Biochemist: The target is shikimate kinase from Eubacteriales, and the binder is a nanobody. Residues are numbered sequentially along each chain.
Target sequence: MKNIYLCGFMGCGKSTVGRLTAKQMSMKFLDLDEYIEKKHGCTIPEIFEQRGEQAFRALETETLRELAATSGYIIATGGGTMVSPLNAEIARQNGSIVFLDLPFDTCYERIAGDSNRPVVQSNSRAGLLEIFNYRVPLYRAHATYSVDASHSPKSISEQIKLLFG
Starting binder sequence: QVQLVESGGGLVQSGDSLRLSCTASGRIISTSILGWYRQAPGKRRELVADISISGIAEYADSVKGRFTISRDNTKDTVYLQMNSLKPEDTAVYYCNAFFELIEVDYWGKGTQVTVSS

Predicted starting complex, target first:
């Protein structure tokens, strides 16, 4: 089974859906950001601070090339990963990209309610909407499939399973 | 290491103005949602103002019409112009940058603003 890469905006459920889909399809689950952190022994902010933006982006792309030589993974990607046309091209060479399409208001409500992800707990709604409006067209353009992520994680996972037979 | 450093705080009289500045190392300002938060003793940290990457500003109701947030990407700096200050504006003011690229928050250590009657 070729790899399946999940993309989408913060709060769309990439990790939750990814873990369920991996279980339902007898695939392995991998969170790209966690994998990069484990591989390098430090957090992504630390990698960025030590080596800068270009080095981090190169690291992200290099990791996707490494994963392109593997199979049988459901990979949850970071919010910026599949914004890159190069990263999307690499992922499509060995697998498919699934965009978890969720309206902004639902994403925002989940971000605001997630005590484990206090990225912006405040009323930065306009700022987040601006990022959403920039990224979502790129996710959609780069994805192999788009899935309506307004349903339960179980329902979304079943839809993904049907797409890949 | 990315650091946010606030400056411009101090002791002022009611009705006075202050301008806070926050400068970032690491050239993160241009791709960040920027914000000013404040915390008075015994209270929660609250949003004062934020500004989007493209410059759209939002304000807490208590400061609308008196405070203005702005950004200068060429100086890696965010400002808070505080006019018509009141004693209830007394707090430690914190700069925040949500860096879009890696989806992480950076916080400054804060600057004290004290408004006497």
């Amino acid at each position: 089974m070729k790899n399946i890469y999940l993309c989408g905006f913060m709060g769309c459920g990439k990790s939750t859906v990814g873990r369920l889909t991996a279980k339902q399809m007898s695939m392995k689950f991998l969170d790209l950001d966690e994998y990069i952190e484990k591989k390098h022994g430090c957090t992504i902010p630390e990698i960025f601070e030590q080596r800068g933006e270009q080095a981090f982006r190169a690291l992200e792309t290099e990791t996707l090339r490494e994963l392109a030589a593997t199979s049988g993974y459901i990979i949850a990607t970071g919010g910026g990963t599949m914004v890159s046309p190069l990263n999307a091209e690499i992922a499509r060479q060995n697998g498919s990209i699934v965009f978890l399409d969720l309206p902004f208001d639902t994403c925002y409500e989940r971000i605001a309610g997630d005590s484990n992800r206090p990225v912006v707990q405040s009323n930065s709604r306009a700022g987040l909407l601006e990022i959403f409006n920039y990224r979502v067209p790129l996710y959609r353009a780069h994805a192999t499939y788009s899935v309506d992520a307004s349903h339960s994680p179980k329902s979304i996972s079943e839809q993904i399973k049907l797409l890949f037979g | 290491q990315v650091q946010l450093v606030e400056s411009g705080g101090g002791l002022v009289q009611s009705g006075d103005s202050l301008r806070l500045s926050c400068t970032a190392s690491g050239r993160i300002i241009s791709t960040s949602i920027l914000g000013w938060y404040r915390q008075a003793p015994g209270k929660r940290r609250e949003l004062v103002a934020d500004i989007s990457i493209s410059g759209i500003a939002e304000y807490a109701d208590s400061v609308k019409g008196r405070f203005t947030i702005s950004r200068d990407n060429t100086k890696d700096t965010v400002y808070l112009q505080m006019n018509s200050l009141k004693p209830e504006d007394t707090a430690v003011y914190y700069c925040n940058a949500f860096f879009e690229l890696i989806e992480v928050d950076y916080w400054g250590k804060g600057t004290q603003v004290t408004v006497s009657s």
Every structure and every binding effect we discuss is computed, the effects coming from how a structure prediction model scores the interface; nothing was measured. First variant: S54G/F99R/E103A, with S54 in CDR2 and the other two in CDR3. Does binding survive it intact?

Structural biologist: No, it is predicted to weaken greatly. In the starting design, S54 hydrogen-bonds to the target's E130 through both its backbone and its side chain, F99 packs against the target's F48, and E103 packs on M10 and forms a salt bridge with R135. With all three replaced, the model can't settle on a placement, so there are no new contacts to trust. Alanine has no charge to offer R135, which may contribute, but the three effects can't be separated. The starting design remains the best.

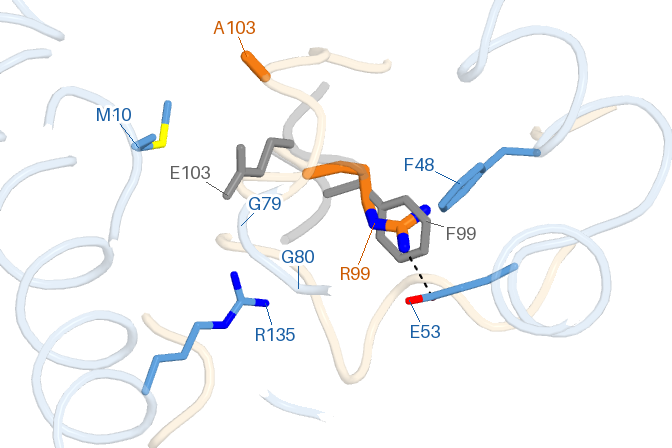
Close-up of the binder's F99R and E103A, old side chains gray and new ones orange, with target residues including M10, F48, E53 and R135 in blue. These views use one predicted model apiece and draw its polar contacts as dashes; the description keeps to bonds found in a majority of the models.

Biochemist: Now S54I alone, in CDR2. Does this variant bind the target more tightly than the best design so far does?

Structural biologist: No, far less tightly, by prediction. This one isolates position 54. The serine's two hydrogen bonds to the target's E130 are the contacts at stake, and with isoleucine the model again finds no reliable pose. The likely reason is polarity: isoleucine's side chain can't hydrogen-bond to an acid. The starting design stays in place.

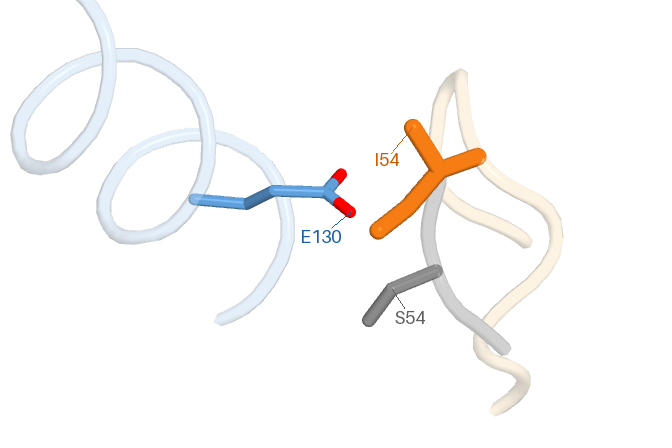
Close-up of the binder's S54I beside the target's E130.

Biochemist: Next, I28Y/S52D/L101F, one substitution in each CDR. What's the binding verdict?

Structural biologist: Unfavorable: much weaker binding is predicted. Before the change, I28 packs on the target's F48, and S52 hydrogen-bonds to E130. L101 lies against F48, E53 and R57, and its backbone hydrogen-bonds to R57. The variant has no dependable pose, so what the new residues do is unknown. An aspartate at 52 would put a second negative charge near E130, which probably repels, though the blame may be shared. We still build on the starting design.

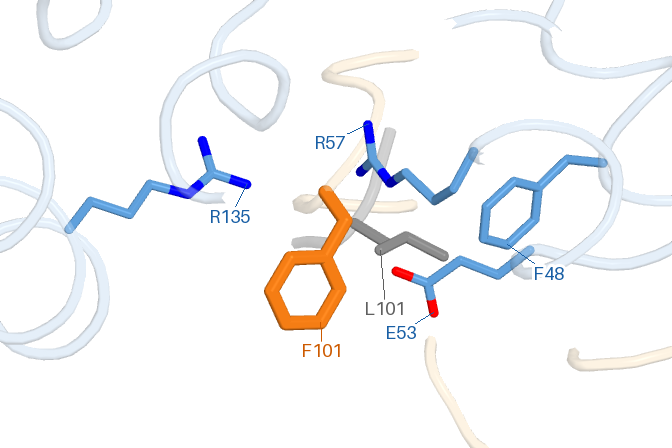
Close-up of the binder's L101F with the target's F48, E53, R57 and R135.

Biochemist: Then F99K/L101A/Y106I, all in CDR3. How does the binder compare with the best design so far in its binding to the target?

Structural biologist: It is expected to bind worse, though the drop is not among the largest. K99 still packs on the target's F48 and gains a salt bridge with E53. A101, however, keeps only a faint touch on R57 and R135, losing leucine's packing and its backbone hydrogen bond to R57. At 106, the tyrosine has only marginal contact with P45 and E49, while the isoleucine packs on F48. Alanine is probably too small to fill leucine's place, and the new salt bridge doesn't rescue the set. The starting design is kept.

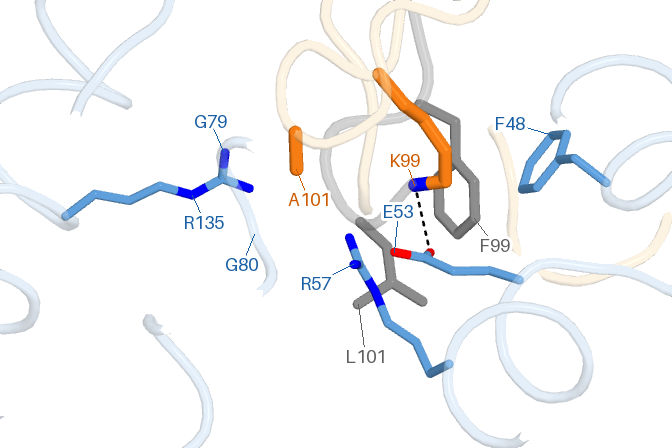
Close-up of the binder's F99K and L101A, the old binder laid onto the new pose, with target residues including F48, E53, R57 and R135.

Biochemist: Position 101 again, in T31N/L101P/D105N. T31 is in CDR1, the others in CDR3. Does binding survive intact?

Structural biologist: Yes, and it is predicted to improve by a large margin. P101 keeps the backbone hydrogen bond to the target's R57 and the packing on E53, but gives up leucine's contacts with F48 and the R57 side. D105 only grazes V120, whereas N105 packs on Q121. F98, itself unchanged, adds packing on S122. Residue 31 has no steady contact before or after. A neutral amide may suit the polar Q121 better than an acid does, but the contacts don't show which substitution earns the gain. This variant becomes the best design so far, so N31, P101 and N105 are carried forward.

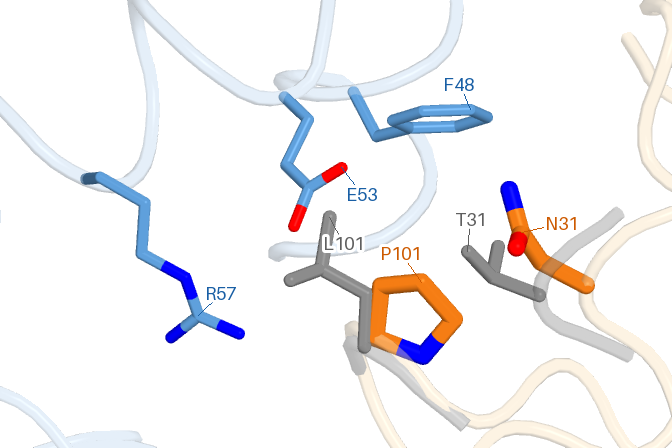
Close-up of the binder's T31N and L101P with the target's F48, E53 and R57.

Biochemist: On that new background, S54F/F99G/V104L, with 54 in CDR2 and the rest in CDR3. Does the variant bind more tightly than the best design so far?

Structural biologist: No, far less tightly, according to the model. S54 still makes its two hydrogen bonds to the target's E130 in the parent, F99 packs on F48, and V104 packs on P45. None of the replacements can be placed with confidence. Glycine has no side chain to cover F48, and phenylalanine can't replace serine's polar contact, so either could plausibly hurt. The set doesn't tell us how much each matters. The N31/P101/N105 design stands.

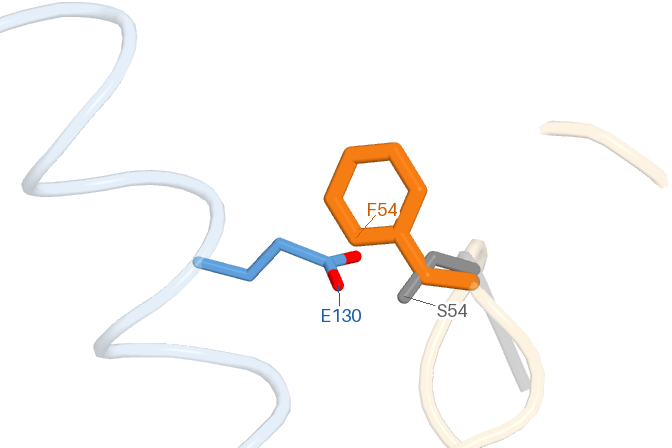
Close-up of the binder's S54F, laid onto the earlier design's pose, with the target's E130.

Biochemist: What's the binding verdict on S52T/S54D/I102V, two substitutions in CDR2 and one in CDR3?

Structural biologist: Unfavorable: binding is predicted to be much weaker. The binder shifts on the target. T52 packs on N123 instead of hydrogen-bonding to E130, and D54 has no steady contact where S54 had two hydrogen bonds to E130. Like charges at D54 and E130 probably repel. V102 keeps I44 and F56 but loses P45 and F48, while gaining a backbone-to-backbone hydrogen bond with G79. Elsewhere, I33 lets go of L128 and I131, and I53 loses its backbone hydrogen bond to E130. New contacts from I28 to P45 and from D50 to N123 don't make up for this. The parent is retained.

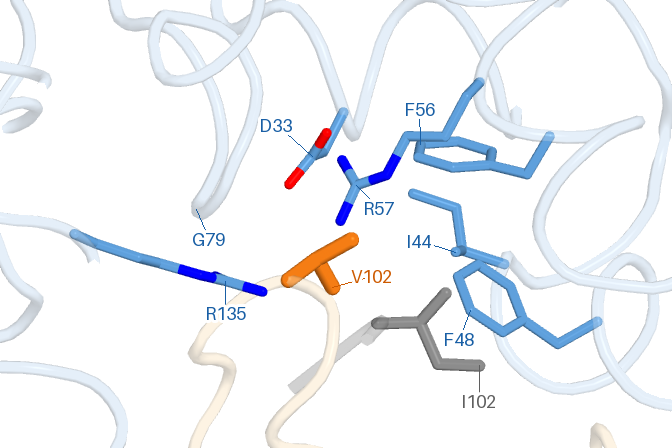
Close-up of the binder's I102V with target residues including I44, F48, F56 and G79.

Biochemist: S52K/N96Q/N105M comes next, position 52 in CDR2 and the others in CDR3. How does it compare with the best design so far?

Structural biologist: It is predicted to bind worse, in a different pose. One might expect a lysine at 52 to pair with the target's E130, but K52 packs on N123 instead, and serine's hydrogen bond to E130 is gone. Q96 loses the slight touch N96 had on S122. M105 leaves Q121 and packs on M10 and I111. Methionine's greasy side chain likely favors those nonpolar neighbors, but with the whole pose changed, no single substitution can be blamed. The best design is unchanged.

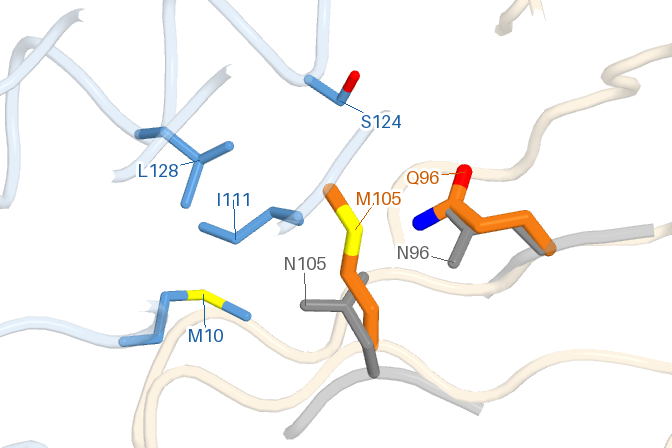
Close-up of the binder's N96Q and N105M, the old binder laid onto the new pose, with the target's M10, I111, S124 and L128.

Biochemist: A single, conservative one: D50E in CDR2. Does binding survive it intact?

Structural biologist: No, the predicted loss is large. D50 packs on the target's S124 and hydrogen-bonds to it. E50 packs on S124 and N123, but the hydrogen bond is gone and the pose shifts. I53 also loses its backbone hydrogen bond to E130, E58 its hydrogen bond to the backbone of A126, and F98 its packing on S122. F99 gains packing on P45. The charge is the same, so glutamate's extra length is the likely problem. D50 stays.

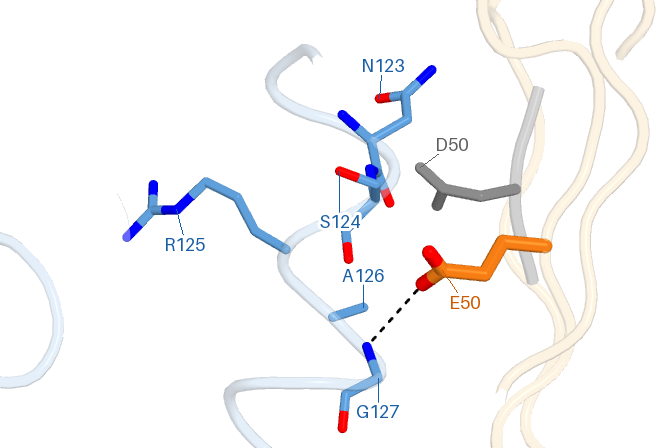
Close-up of the binder's D50E with the target's N123, S124, R125, A126 and G127.

Biochemist: Consider I33Y/E100M/N105Y, with I33 in CDR1 and the others in CDR3. Is this variant a tighter binder than the best design so far?

Structural biologist: No, it is predicted to be far weaker. In the parent, I33 packs on the target's G127, L128 and I131. E100 packs on I131, forms a salt bridge with R135 and makes a backbone hydrogen bond to it, and N105 packs on Q121. The variant gives no trustworthy pose. Methionine can't supply the charge that pairs with R135, a plausible contributor, but tyrosine's bulk at 33 or 105 could matter too. The parent is kept.

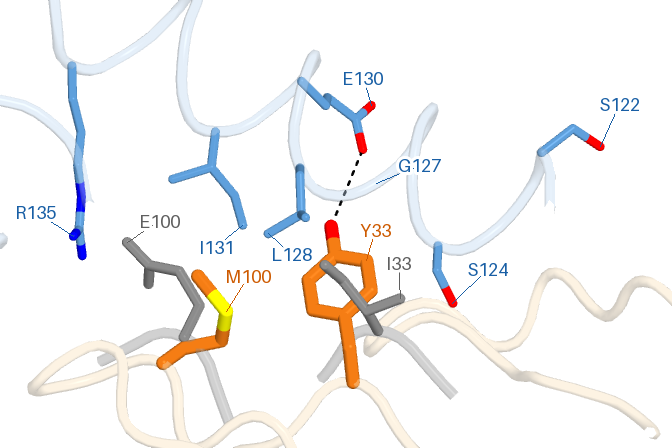
Close-up of the binder's I33Y and E100M with target residues including G127, L128, I131 and R135.

Biochemist: And I28E/I33L/S52K, two substitutions in CDR1 and one in CDR2: what's the verdict?

Structural biologist: Unfavorable, with much weaker binding predicted. The contacts at risk are I28 on the target's F48, I33 on G127, L128 and I131, and S52's hydrogen bond to E130. The model offers no firm placement for the replacements. A charged glutamate is probably a poor partner for the aromatic F48, but the share owed to each substitution stays unknown. Nothing is carried forward.

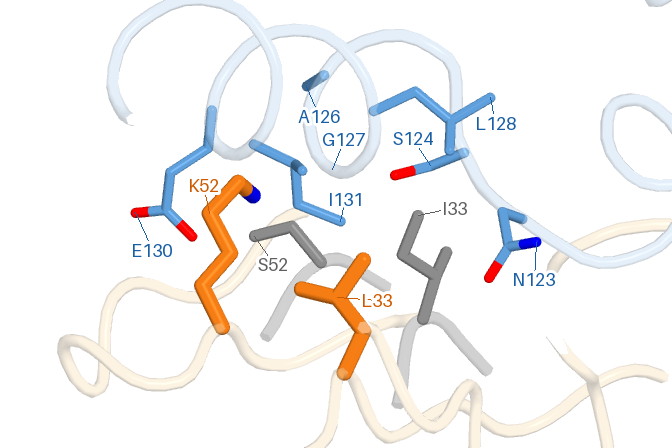
Close-up of the binder's I33L and S52K with target residues including N123, G127, L128, E130 and I131.

Biochemist: Following I28M/P101F/Y106T, in CDR1 and twice in CDR3, how does the binder compare with the best design so far?

Structural biologist: It is expected to bind worse. F101 packs on the target's E53, F56 and R57, more than P101 does, but loses the backbone hydrogen bond to R57. M28 no longer holds F48, although R27 now packs there. T106 loses the hydrogen bond that Y106 makes to E49 in the parent, perhaps because threonine is much smaller. F98 also loses S122, and N105 loses Q121. More packing at 101 doesn't offset the rest, and P101 remains.

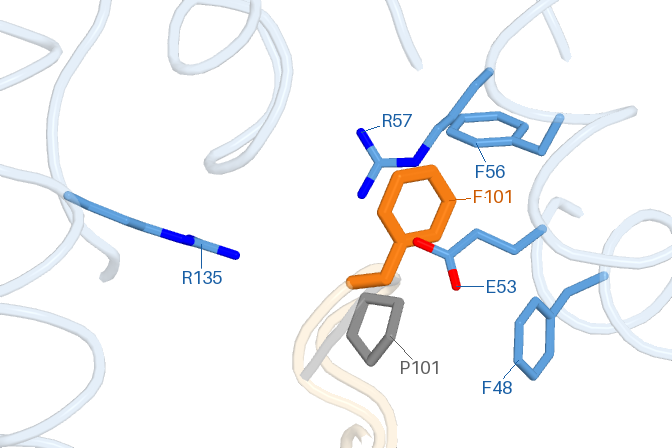
Close-up of the binder's P101F with the target's F48, E53, F56, R57 and R135.

Biochemist: One substitution in CDR1: S30R. Does binding survive intact?

Structural biologist: Yes, and it is predicted to improve plainly. Neither S30 nor R30 has a steady contact with the target, so the contacts don't explain the gain. As a single substitution, it does earn the credit. R30 joins N31, P101 and N105 in the best design so far.

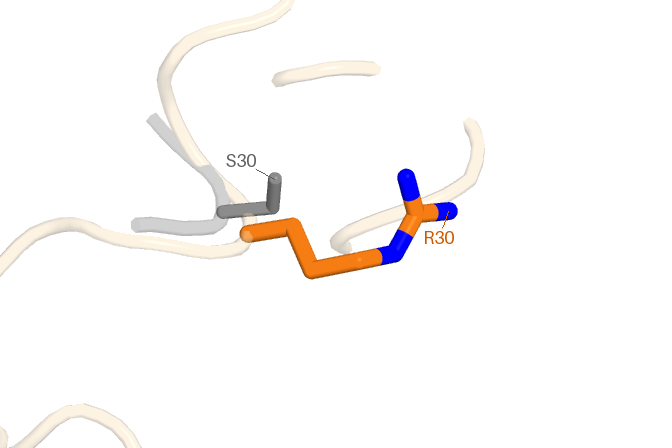
Close-up of the binder's S30R, with no target residue close enough to be drawn.

Biochemist: With R30 in place, I56M/F99S/Y106I, the first in CDR2 and the others in CDR3. Does it bind more tightly than the best design so far?

Structural biologist: No, far less tightly, the model predicts. I56 only skims the target's A126 and E130, and M56 touches nothing steadily. S99 loses F99's packing on F48, and I106 loses Y106's hydrogen bond to E49. E58 also stops packing on R125. Serine is probably too small and polar to replace an aromatic ring against F48, but the three losses come together. The R30 design holds.

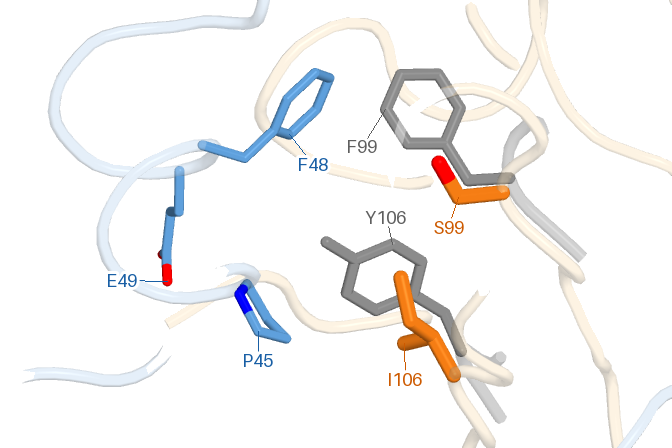
Close-up of the binder's F99S and Y106I with the target's P45, F48 and E49.

Biochemist: E103L alone, in CDR3. What's the binding verdict?

Structural biologist: Unfavorable: much weaker binding is predicted. L103 still packs on the target's M10, but the salt bridge to R135 is gone, since leucine carries no charge. That is the likely root of the loss. V2 also lets go of E49, I28 of F48, and E58 of its hydrogen bond to the backbone of R125. Gains by Y37 on S122, D50 on the backbone of S124 and F98 on L128 don't compensate. E103 stays.

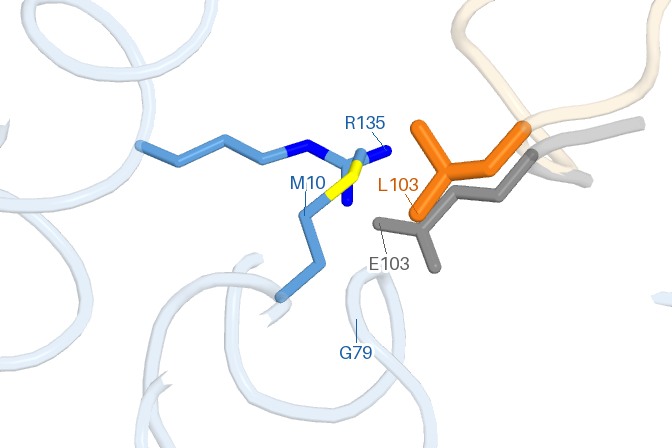
Close-up of the binder's E103L with the target's M10, G79 and R135.

Biochemist: So which design finishes as the best?

Structural biologist: The one carrying S30R, T31N, L101P and D105N, predicted to bind far better than the starting design.
Final binder sequence: QVQLVESGGGLVQSGDSLRLSCTASGRIIRNSILGWYRQAPGKRRELVADISISGIAEYADSVKGRFTISRDNTKDTVYLQMNSLKPEDTAVYYCNAFFEPIEVNYWGKGTQVTVSS

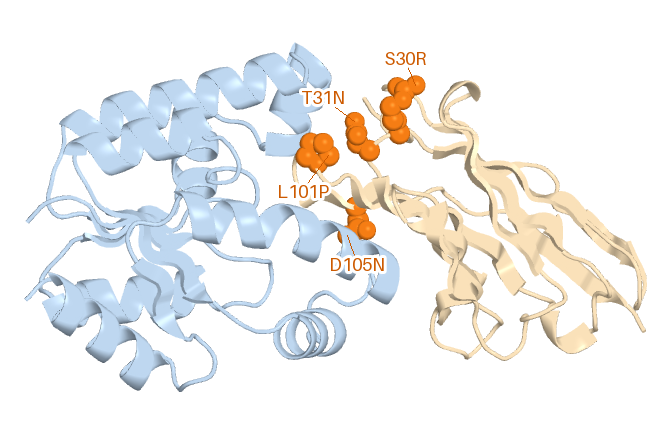
The whole final complex, target pale blue and binder pale orange, with the side chains that differ from the start as orange spheres.

Biochemist: What, then, does this target want from a binder?

Structural biologist: The predictions favor a polar CDR2, a greasy patch, and acids placed for R135. In CDR2, keep small, neutral, polar serine at 54: isoleucine alone is costly, and glycine, phenylalanine and aspartate all appear in losing sets. Serine also looks best at 52, where aspartate, threonine and lysine fail only in company, so that lesson is softer. At 50, aspartate suits the target's S124, and even one extra carbon is predicted to hurt.

In CDR3, E103 should keep its negative charge for R135, as the leucine variant shows on its own. E100 appears to do the same job, though it was replaced only within a set. The target's I44, P45, F48 and F56 favor nonpolar partners: I102, with F99 and I28 against F48. I33 covers L128 and I131. Replacements at these four positions lose, but always alongside others, so the evidence is suggestive. Y106 seems worth keeping for E49, with the same caution.

At 101, proline with its backbone hydrogen bond to R57 sits in the best design, and bulk isn't needed there. At 105, asparagine beside Q121 does better than methionine or tyrosine in the sets tried. Arginine at 30 is favored for reasons the contacts don't reveal.

What to avoid is extra negative charge near E130, loss of the acids facing R135, and trading an established contact for a new one elsewhere. Several variants gain a salt bridge or extra packing and are still predicted to bind worse.